# Tuning an antibody Fv against a TusA family protein

The target is a sulfurtransferase TusA family protein from Candidatus Desantisbacteria. Its binding site combines exposed loops, a hydrophobic helical patch and several acidic side chains.

Target sequence: MKVNATLDAVGLYCPVPVMLTTEKMKELKKGDTLEILTDDPDSLEDIPNWCKIADHRFLKIARENGIYRFYLQKESIDESN

Starting Fv: VH: QVQLQESGPGLVKPSETLSLTCTVSGFLSRNSLFHWVRQAPGKGLEWLGVILPSGRSFYNTPFTSRLTISVDTSKNQFSLKLSSVTAADTAVYYCARFERRRSPHWGQGTLVTVSS VL: EIVLTQSPDFQSVTPKEKVTITCRASQSVSSKVHWYQQKPDQSPKLLIKHATTLESGIPSRFSGSGSGTDFTLTINSLEAEDAATYYCQQYKQFPFTFGQGTKLEIK

Here is the predicted structure of the unmutated complex.
Amino acid sequence: MKVNATLDAVGLYCPVPVMLTTEKMKELKKGDTLEILTDDPDSLEDIPNWCKIADHRFLKIARENGIYRFYLQKESIDESN
Amino acid sequence: QVQLQESGPGLVKPSETLSLTCTVSGFLSRNSLFHWVRQAPGKGLEWLGVILPSGRSFYNTPFTSRLTISVDTSKNQFSLKLSSVTAADTAVYYCARFERRRSPHWGQGTLVTVSS
Amino acid sequence: EIVLTQSPDFQSVTPKEKVTITCRASQSVSSKVHWYQQKPDQSPKLLIKHATTLESGIPSRFSGSGSGTDFTLTINSLEAEDAATYYCQQYKQFPFTFGQGTKLEIK
């Protein structure tokens, strides 16, 4: 999968991975794909929920060697919050 | 075992800057979140902000213009500066390490009185 | 901001009785709640983490339950040493917030 940006949040804990995801998405333009790496199990709930609330597209999740890789696509450009 | 100790002046004059240091001993993970929390006499707990060892910080909304939290990783210390204080800033100030996977650890707290 | 509302604000309780303290969040916090005990002139002491997990060294008469928006701290047989103020705290998001506190006294 083509990735426009990668956010490495491995070793960070709730609520930090979602906060960093929010900030990183503000740097991207509509259609860009963001890869997020985390090992916090709370991210399995937090990242998809944030993606839905922020009106972005959730593409997929992969799990390997204790690392979760989330793939999101920026849809909304009115992310002011 | 992780221990946290607040230090700084117990009395600060109105309009001046309140400055505190938290010294952390024991095991310290590079991903620990370090917080400042305060409690006015007879009142509840109020979260002020958090800093990562990297220097990234987040402040509670009422304090964004007055609060600075900084870290010195070489000394295992993090600091709080609160500018333009008034009597409303009189409180016991706690430093704390909050992590979901590890038990939160609190310092003993230090009373700061804002008075002429 | 997530507001936590505790009930009751104050309760006077007879030793050996069951005490229930509730904490209601203004929006879902999943199970990301801690419970603390605070005695006069002391820092908060962790009792329950992640809504239900008893902290090491805390007596088994303390328990926590709930998820989403409604959480409960229970003391099954109150001891005199349990007179204190109790706080819930959410860690789902910044700013971290605390309930207003519940003061327990012994009759």
């Amino acid at each position: 999968m083509k990735v426009n940006a990668t956010l490495d949040a491995v070793g960070l804990y709730c609520p930090v991975p979602v906060m960093l995801t929010t900030e990183k998405m503000k740097e991207l333009k509509k259609g860009d794909t963001l890869e997020i790496l985390t090992d916090d199990p709370d991210s399995l709930e937090d990242i998809p929920n944030w993606c839905k609330i922020a009106d972005h597209r959730f593409l997929k999740i992969a799990r390997e060697n204790g690392i979760y890789r989330f793939y999101l696509q920026k849809e909304s450009i009115d992310e002011s919050n | 075992q992780v221990q946290l100790q607040e230090s700084g002046p117990g009395l600060v004059k109105p309009s001046e800057t309140l400055s505190l240091t938290c010294t952390v001993s024991g095991f310290l993970s590079r991903n620990s979140l370090f917080h400042w929390v305060r409690q006015a006499p007879g009142k509840g707990l109020e979260w002020l902000g958090v800093i990562l060892p990297s220097g990234r910080s987040f402040y509670n909304t009422p304090f964004t213009s007055r609060l600075t939290i900084s870290v010195d990783t070489s000394k295992n210390q993090f600091s709080l500066k609160l500018s333009s204080v008034t009597a409303a800033d009189t409180a016991v100030y706690y430093c704390a390490r909050f992590e979901r996977r590890r038990s939160p650890h609190w310092g003993q707290g230090t009373l700061v009185t804002v008075s002429s | 901001e997530i507001v936590l509302t505790q009930s009751p604000d104050f309760q006077s309780v007879t030793p050996k009785e069951k005490v229930t303290i509730t904490c209601r969040a203004s929006q879902s916090v999943s199970s990301k709640v801690h419970w603390y005990q605070q005695k006069p002139d002391q820092s908060p002491k962790l009792l329950i983490k992640h809504a239900t997990t008893l902290e090491s060294g805390i007596p088994s008469r303390f328990s926590g339950s709930g998820s989403g928006t409604d959480f409960t701290l229970t003391i099954n047989s109150l001891e005199a040493e349990d007179a204190a103020t109790y706080y819930c705290q959410q860690y789902k998001q910044f700013p971290f917030t605390f309930g207003q506190g519940t003061k327990l006294e012994i009759k």

All structures and outcomes here are computed, and none has been checked by experiment. Numbering runs sequentially along each chain. Binder residues are labelled VH or VL, and unlabelled residues belong to the target.

At the start, VH reaches Gly11, Leu12, Met19, Glu23 and Pro41. VL covers Cys14, Pro15, Val16 and Met19, along with the acidic Asp42, Glu45 and Asp46.

## Trial 1: VH R56H and VL F96W

VH Arg56 in CDR-H2 forms a salt bridge with Glu23, and VL Phe96 in CDR-L3 rests on Pro15. Put simply, with histidine and tryptophan in their places, the binder is predicted to stick about as tightly as before.

VH His56 touches Leu20 and hydrogen-bonds to Glu23. VL Trp96 leaves Pro15 for Tyr13 and a hydrogen bond to the Cys14 backbone. Gains and losses may cancel, and neither mutation is kept.

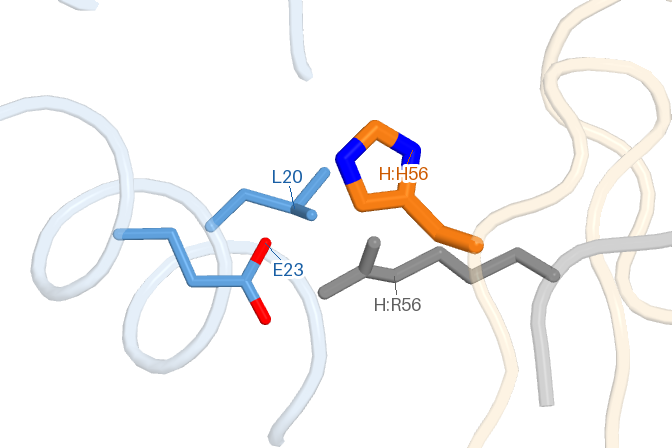
VH R56H beside Leu20 and Glu23, with the old side chain gray, the new one orange and target residues blue. Here and below, any dashes link polar atoms that lie close in one sampled model; some don't hold up in repeat predictions, and the text doesn't count them.

## Trial 2: VH F58R and VL Q93F

VH Phe58 in CDR-H2 lies against Met19, while VL Gln93 in CDR-L3 grazes Pro15. What these mutations do to predicted binding is leave it roughly as is.

Each new side chain keeps the old partner, but the binder shifts. VH Ser54 gains a hydrogen bond to Glu23, while VL Lys32 loses its salt bridge to Asp46. Such trades may balance out, and the starting design remains the running best.

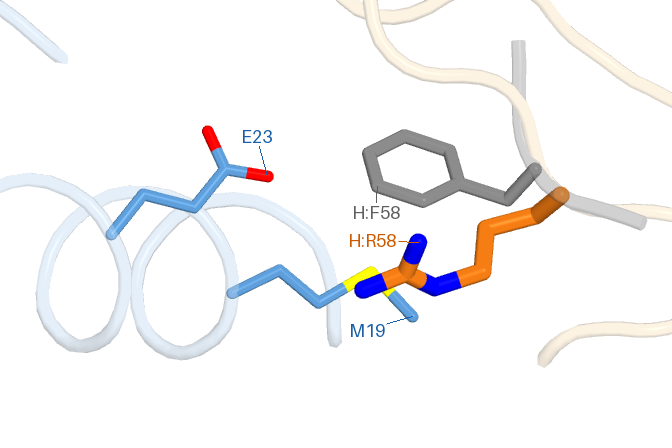
VH F58R with Met19 and Glu23.

## Trial 3: VH R100K

VH Arg100 in CDR-H3 has no steady target contact at this stage. The binder is modified through R100K, and its computed affinity holds about steady.

The lysine only brushes Gly11, Tyr13 and Asp39, although VH Arg102 gains a salt bridge to Asp40. Keeping the charge at a loosely engaged position probably changes little. The mutation is set aside.

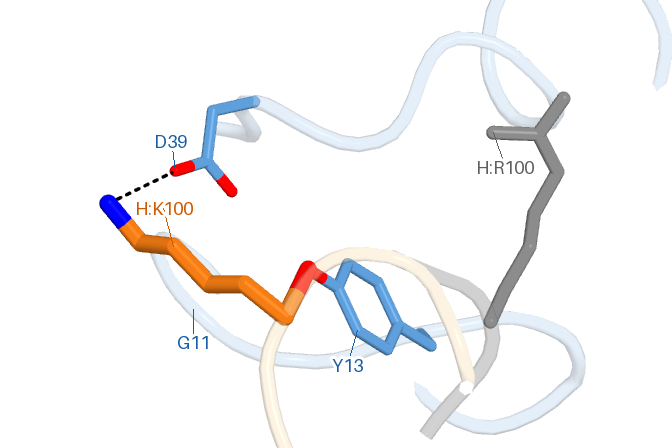
VH R100K near Gly11, Tyr13 and Asp39, with the old binder laid onto the new pose.

## Trial 4: VH N31G

VH Asn31 in CDR-H1 sits against Gly11 and Leu12. The N31G variant is predicted to be a stronger binder than the running best.

Glycine itself makes little contact, but neighbouring VH Arg30 now touches Leu12 and hydrogen-bonds to the backbones of Asp8 and Val10. Removing the side chain probably gives the loop the room or flexibility to place that arginine. N31G is carried forward.

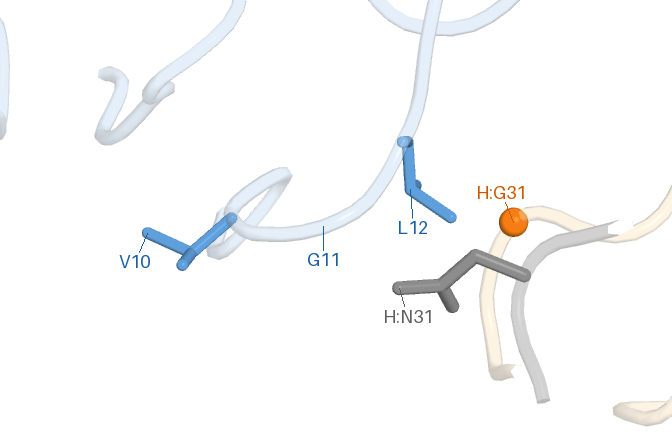
VH N31G with Val10, Gly11 and Leu12.

## Trial 5: VH R56K

VH Arg56, still paired with Glu23, becomes lysine. Relative to the running best, R56K makes the Fv a better predicted binder.

Lysine keeps the salt bridge and adds packing against Leu20. Elsewhere, Tyr13 gains contact with VH Leu33 and hydrogen bonds to the backbones of VH Phe98 and VH Glu99. Histidine also reaches Leu20 in trial 1, so the advantage may lie in combining that contact with a full charge, though the second mutation there blurs the comparison. R56K is kept.

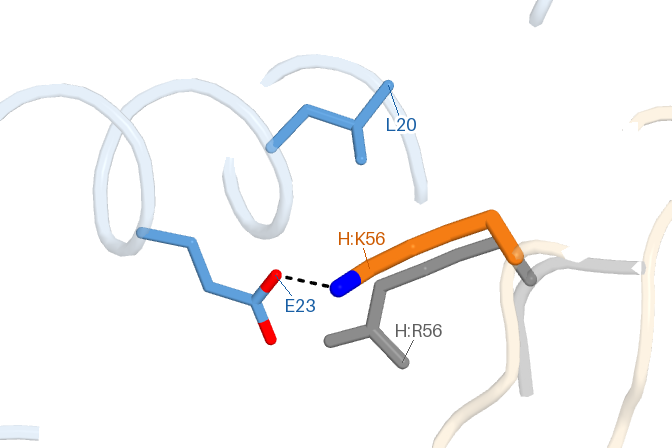
VH R56K with Leu20 and Glu23.

## Trial 6: VH F58L

Leucine replaces VH Phe58, whose ring rests on Met19. The F58L variant is predicted to engage the target far less strongly than the running best does.

Leucine still meets Met19, but VH Lys56 loses Leu20, VH Leu33 loses Val16, and VH Arg100 swaps its salt bridge partner from Asp39 to Asp42. The broad aromatic ring may support the surrounding packing in a way that leucine cannot. Phenylalanine stays.

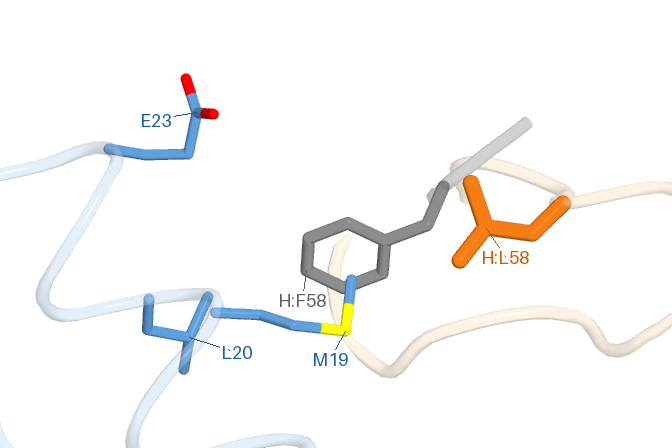
VH F58L with Met19, Leu20 and Glu23.

## Trial 7: VH R100Y and VL K32W

In the running best, VH Arg100 is well engaged: it pairs with Asp39, hydrogen-bonds to the Leu12 backbone, and holds Tyr13 through packing and its own backbone. VL Lys32 in CDR-L1 touches Cys14 and pairs with Asp42. Put simply, these mutations make the modelled binder stick far less tightly.

VH Tyr100 touches Tyr13 and hydrogen-bonds to Asp42, while VL Trp32 lies against Cys14 and Asp42. The salt bridges vanish, as do the CDR-H3 backbone bonds to Tyr13. Losing positive charge beside an acidic surface is a likely cause, though the blame cannot be divided. Both mutations are dropped.

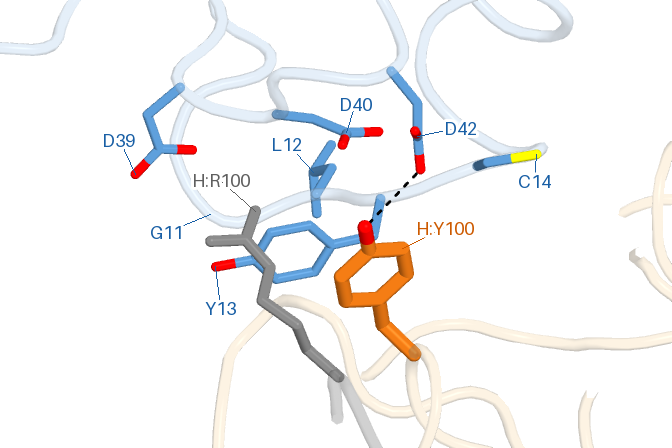
VH R100Y with the Gly11 to Cys14 loop, Asp39, Asp40 and Asp42.

## Trial 8: VH F58I and VH R100L

Aliphatic side chains replace VH Phe58 at Met19 and VH Arg100 at Leu12, Tyr13 and Asp39. What the pair does to predicted binding is weaken it greatly.

VH Ile58 retains Met19, but VH Leu100 hardly reaches Tyr13, and VH Lys56 loses both Leu20 and Glu23. The missing ring and the missing charge may each contribute. Neither mutation is kept.

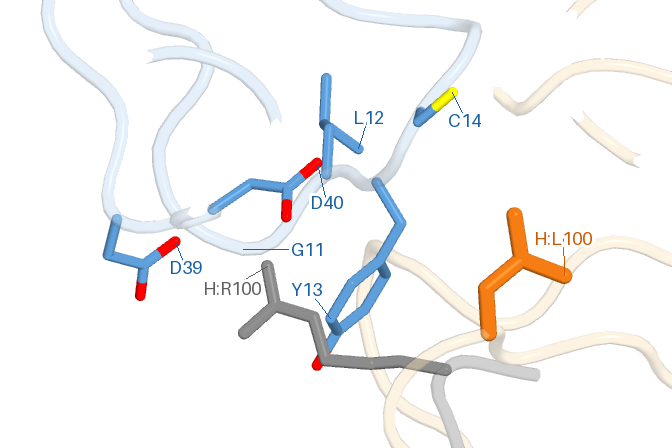
VH R100L with the Gly11 to Cys14 loop, Asp39 and Asp40.

## Trial 9: VH R100V

VH Arg100, the partner of Leu12, Tyr13 and Asp39, now changes alone. It is through R100V that the binder is modified, and its computed affinity falls.

Valine nestles against Tyr13 and Cys14 but makes none of the arginine's polar contacts, and the VH Phe98 backbone lets go of Tyr13. This suggests that hydrophobic contact is a poor substitute for reach and charge here. Arginine stays.

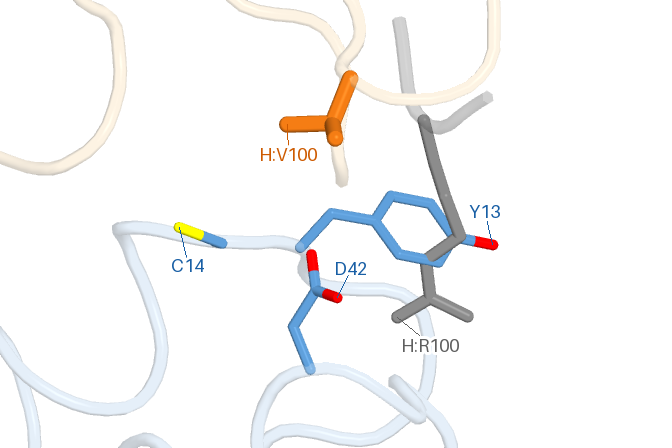
VH R100V near Tyr13, Cys14 and Asp42, with the old binder laid onto the new pose.

## Trial 10: VH R30K

VH Arg30 in CDR-H1 forms a salt bridge with Asp8, bonds to the Asp8 and Val10 backbones, and touches Leu12. The R30K variant is little different from the running best in predicted binding.

Lysine gives up Asp8, keeps Val10 and Leu12, and adds Gly11, while VH Leu52 gains Val16. Either long, positive side chain seems to serve. The running best is unchanged.

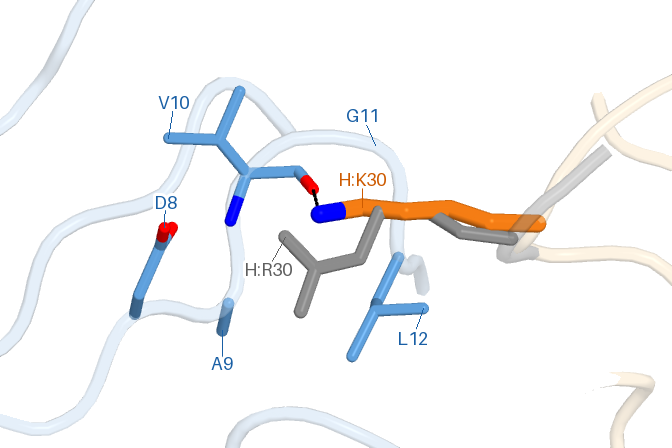
VH R30K along the stretch from Asp8 to Leu12.

## Trial 11: VH G31V

VH Gly31, which only skims Gly11, Leu12 and Tyr13, becomes valine. Relative to the running best, G31V makes the Fv a far poorer predicted binder.

Valine presses against Gly11, but VH Arg30 loses Leu12, VH Lys56 loses Leu20, and VH Phe98 loses its bond to Tyr13. A branched side chain plausibly hinders the loop shape that glycine permits. Glycine stays.

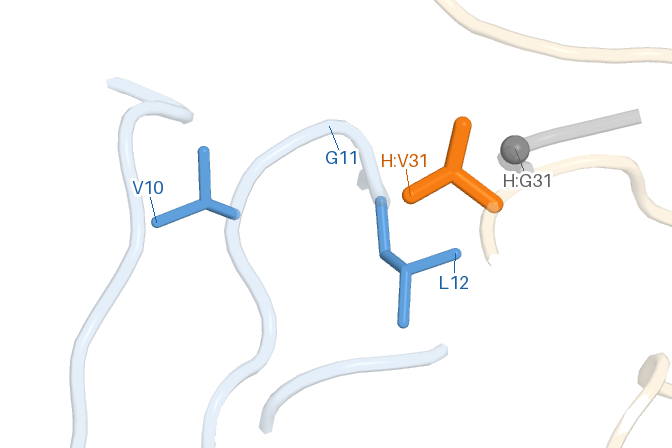
VH G31V with Val10, Gly11 and Leu12.

## Trial 12: VH R30Y and VH R100Y

Tyrosines replace VH Arg30 and VH Arg100, which pair with Asp8 and Asp39 respectively and also bond to the target's backbone. This variant is expected to engage the target far less strongly than the running best does.

Only packing survives at these positions, VH Tyr30 on Leu12 and VH Tyr100 on Tyr13. The lost polar contacts probably explain the drop, although neither mutation is isolated. Both are discarded.

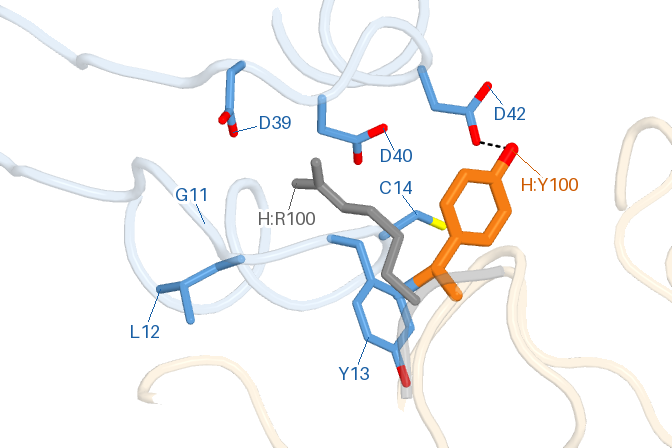
VH R100Y with the Gly11 to Cys14 loop, Asp39, Asp40 and Asp42.

## Trial 13: VH G31W and VH L33W

In CDR-H1, VH Gly31 lightly touches Gly11 through Tyr13, and VH Leu33 lies against Tyr13 and Val16. Put simply, tryptophan at both positions makes the modelled binder stick less tightly.

VH Trp31 meets Gly11 and bonds to Tyr13 through its own backbone, while VH Trp33 adds Leu12. However, VH Arg30 loses its polar contacts with Asp8 and Val10. The added bulk may displace interactions worth more than those it creates. Neither mutation is kept.

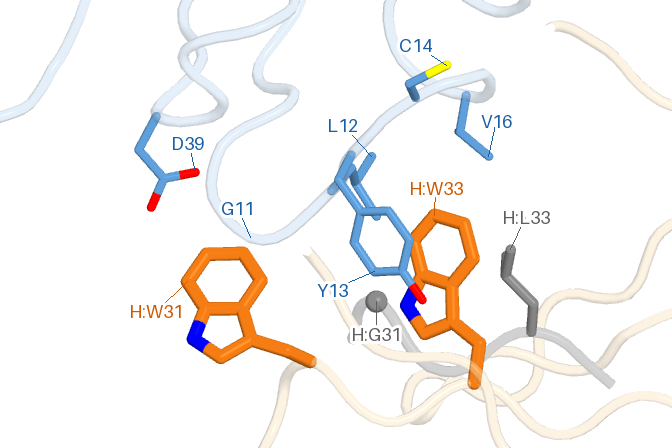
VH G31W and VH L33W with the Gly11 to Cys14 loop, Val16 and Asp39.

## Trial 14: VH L33G

This mutation removes the VH Leu33 side chain from Tyr13 and Val16. What L33G does to computed binding is weaken it.

Glycine scarcely reaches Tyr13. VH His35 and VH Phe98 find new contacts with that tyrosine, but its bonds to the VH Phe98 and VH Glu99 backbones disappear. Leucine may hold Tyr13 in position for those bonds, and it is retained.

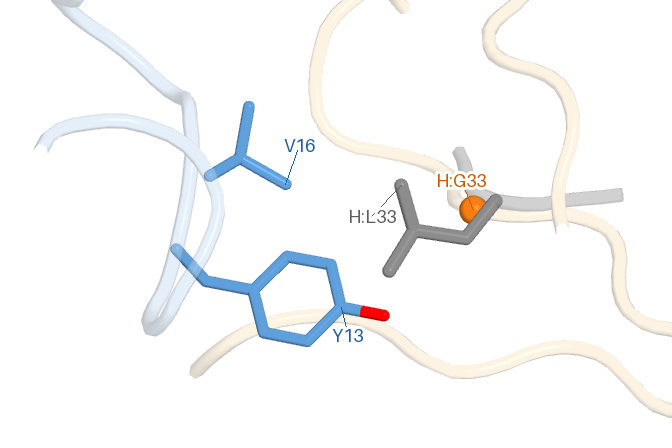
VH L33G with Tyr13 and Val16.

## Trial 15: VH F98S and VL K32R

VH Phe98 in CDR-H3 bonds to Tyr13 through its backbone, and VL Lys32 touches Cys14 and pairs with Asp42. The binder is modified at both positions, and its predicted affinity rises.

VH Ser98 preserves the backbone bond. VL Arg32 lies along Cys14 and Asp42 and forms salt bridges with Glu45 and Asp46. VL Ser30 also regains a hydrogen bond to Glu45, and VH Leu52 meets Val16. Arginine's broad charged group plausibly suits this acidic helix, but neither mutation can take sole credit. Both are carried forward.

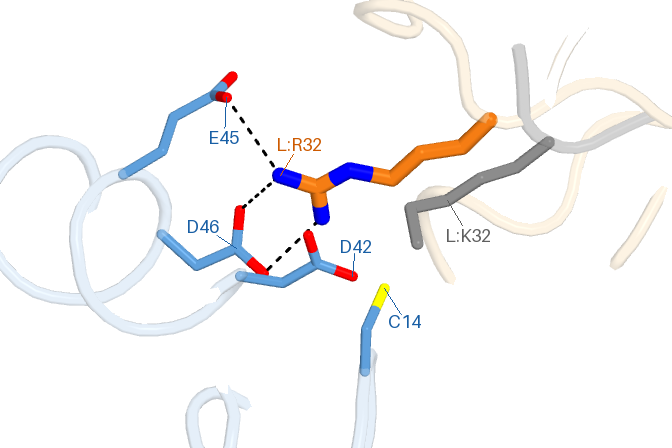
VL K32R with Cys14, Asp42, Glu45 and Asp46.

## The final design

The overall best carries VH N31G, VH R56K, VH F98S and VL K32R. It is predicted to bind far better than the start, and its interface is modelled with confidence.

Final Fv: VH: QVQLQESGPGLVKPSETLSLTCTVSGFLSRGSLFHWVRQAPGKGLEWLGVILPSGKSFYNTPFTSRLTISVDTSKNQFSLKLSSVTAADTAVYYCARSERRRSPHWGQGTLVTVSS VL: EIVLTQSPDFQSVTPKEKVTITCRASQSVSSRVHWYQQKPDQSPKLLIKHATTLESGIPSRFSGSGSGTDFTLTINSLEAEDAATYYCQQYKQFPFTFGQGTKLEIK

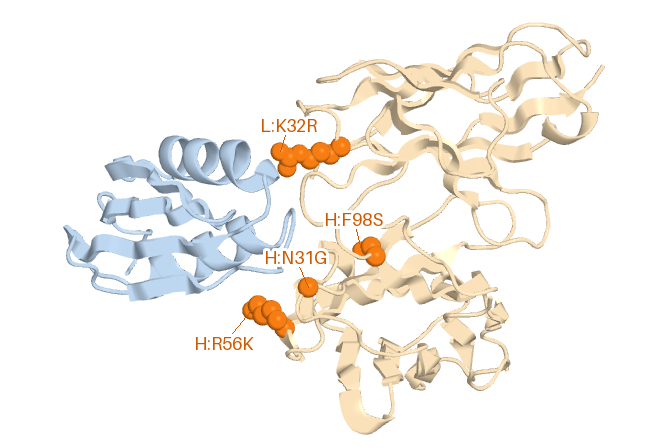
The whole final complex, with the target pale blue, the binder pale orange and side chains that differ from the start as orange spheres.

## What this target wants

The predictions favor long, positive side chains facing the acidic residues: arginine or lysine at VH 30 near Asp8, lysine at VH 56 for Glu23, and arginine at VH 100 for Asp39. Arginine at VL 32 appears to suit Glu45 and Asp46, though it is tested only alongside VH F98S.

On the hydrophobic patch, they favor phenylalanine at VH 58 against Met19 and leucine at VH 33 against Tyr13 and Val16, with VL Phe94 and VL Phe96 covering Pro15. Tyr13 bonds to the backbone at VH 98 and VH 99, which requires no ring at VH 98. Glycine is preferred at VH 31, probably because it lets VH Arg30 settle onto the target.

The predictions argue against adding bulk at VH 31, stripping the side chain from VH 33, making VH 58 aliphatic, or trading engaged positive charges for aromatic or aliphatic groups.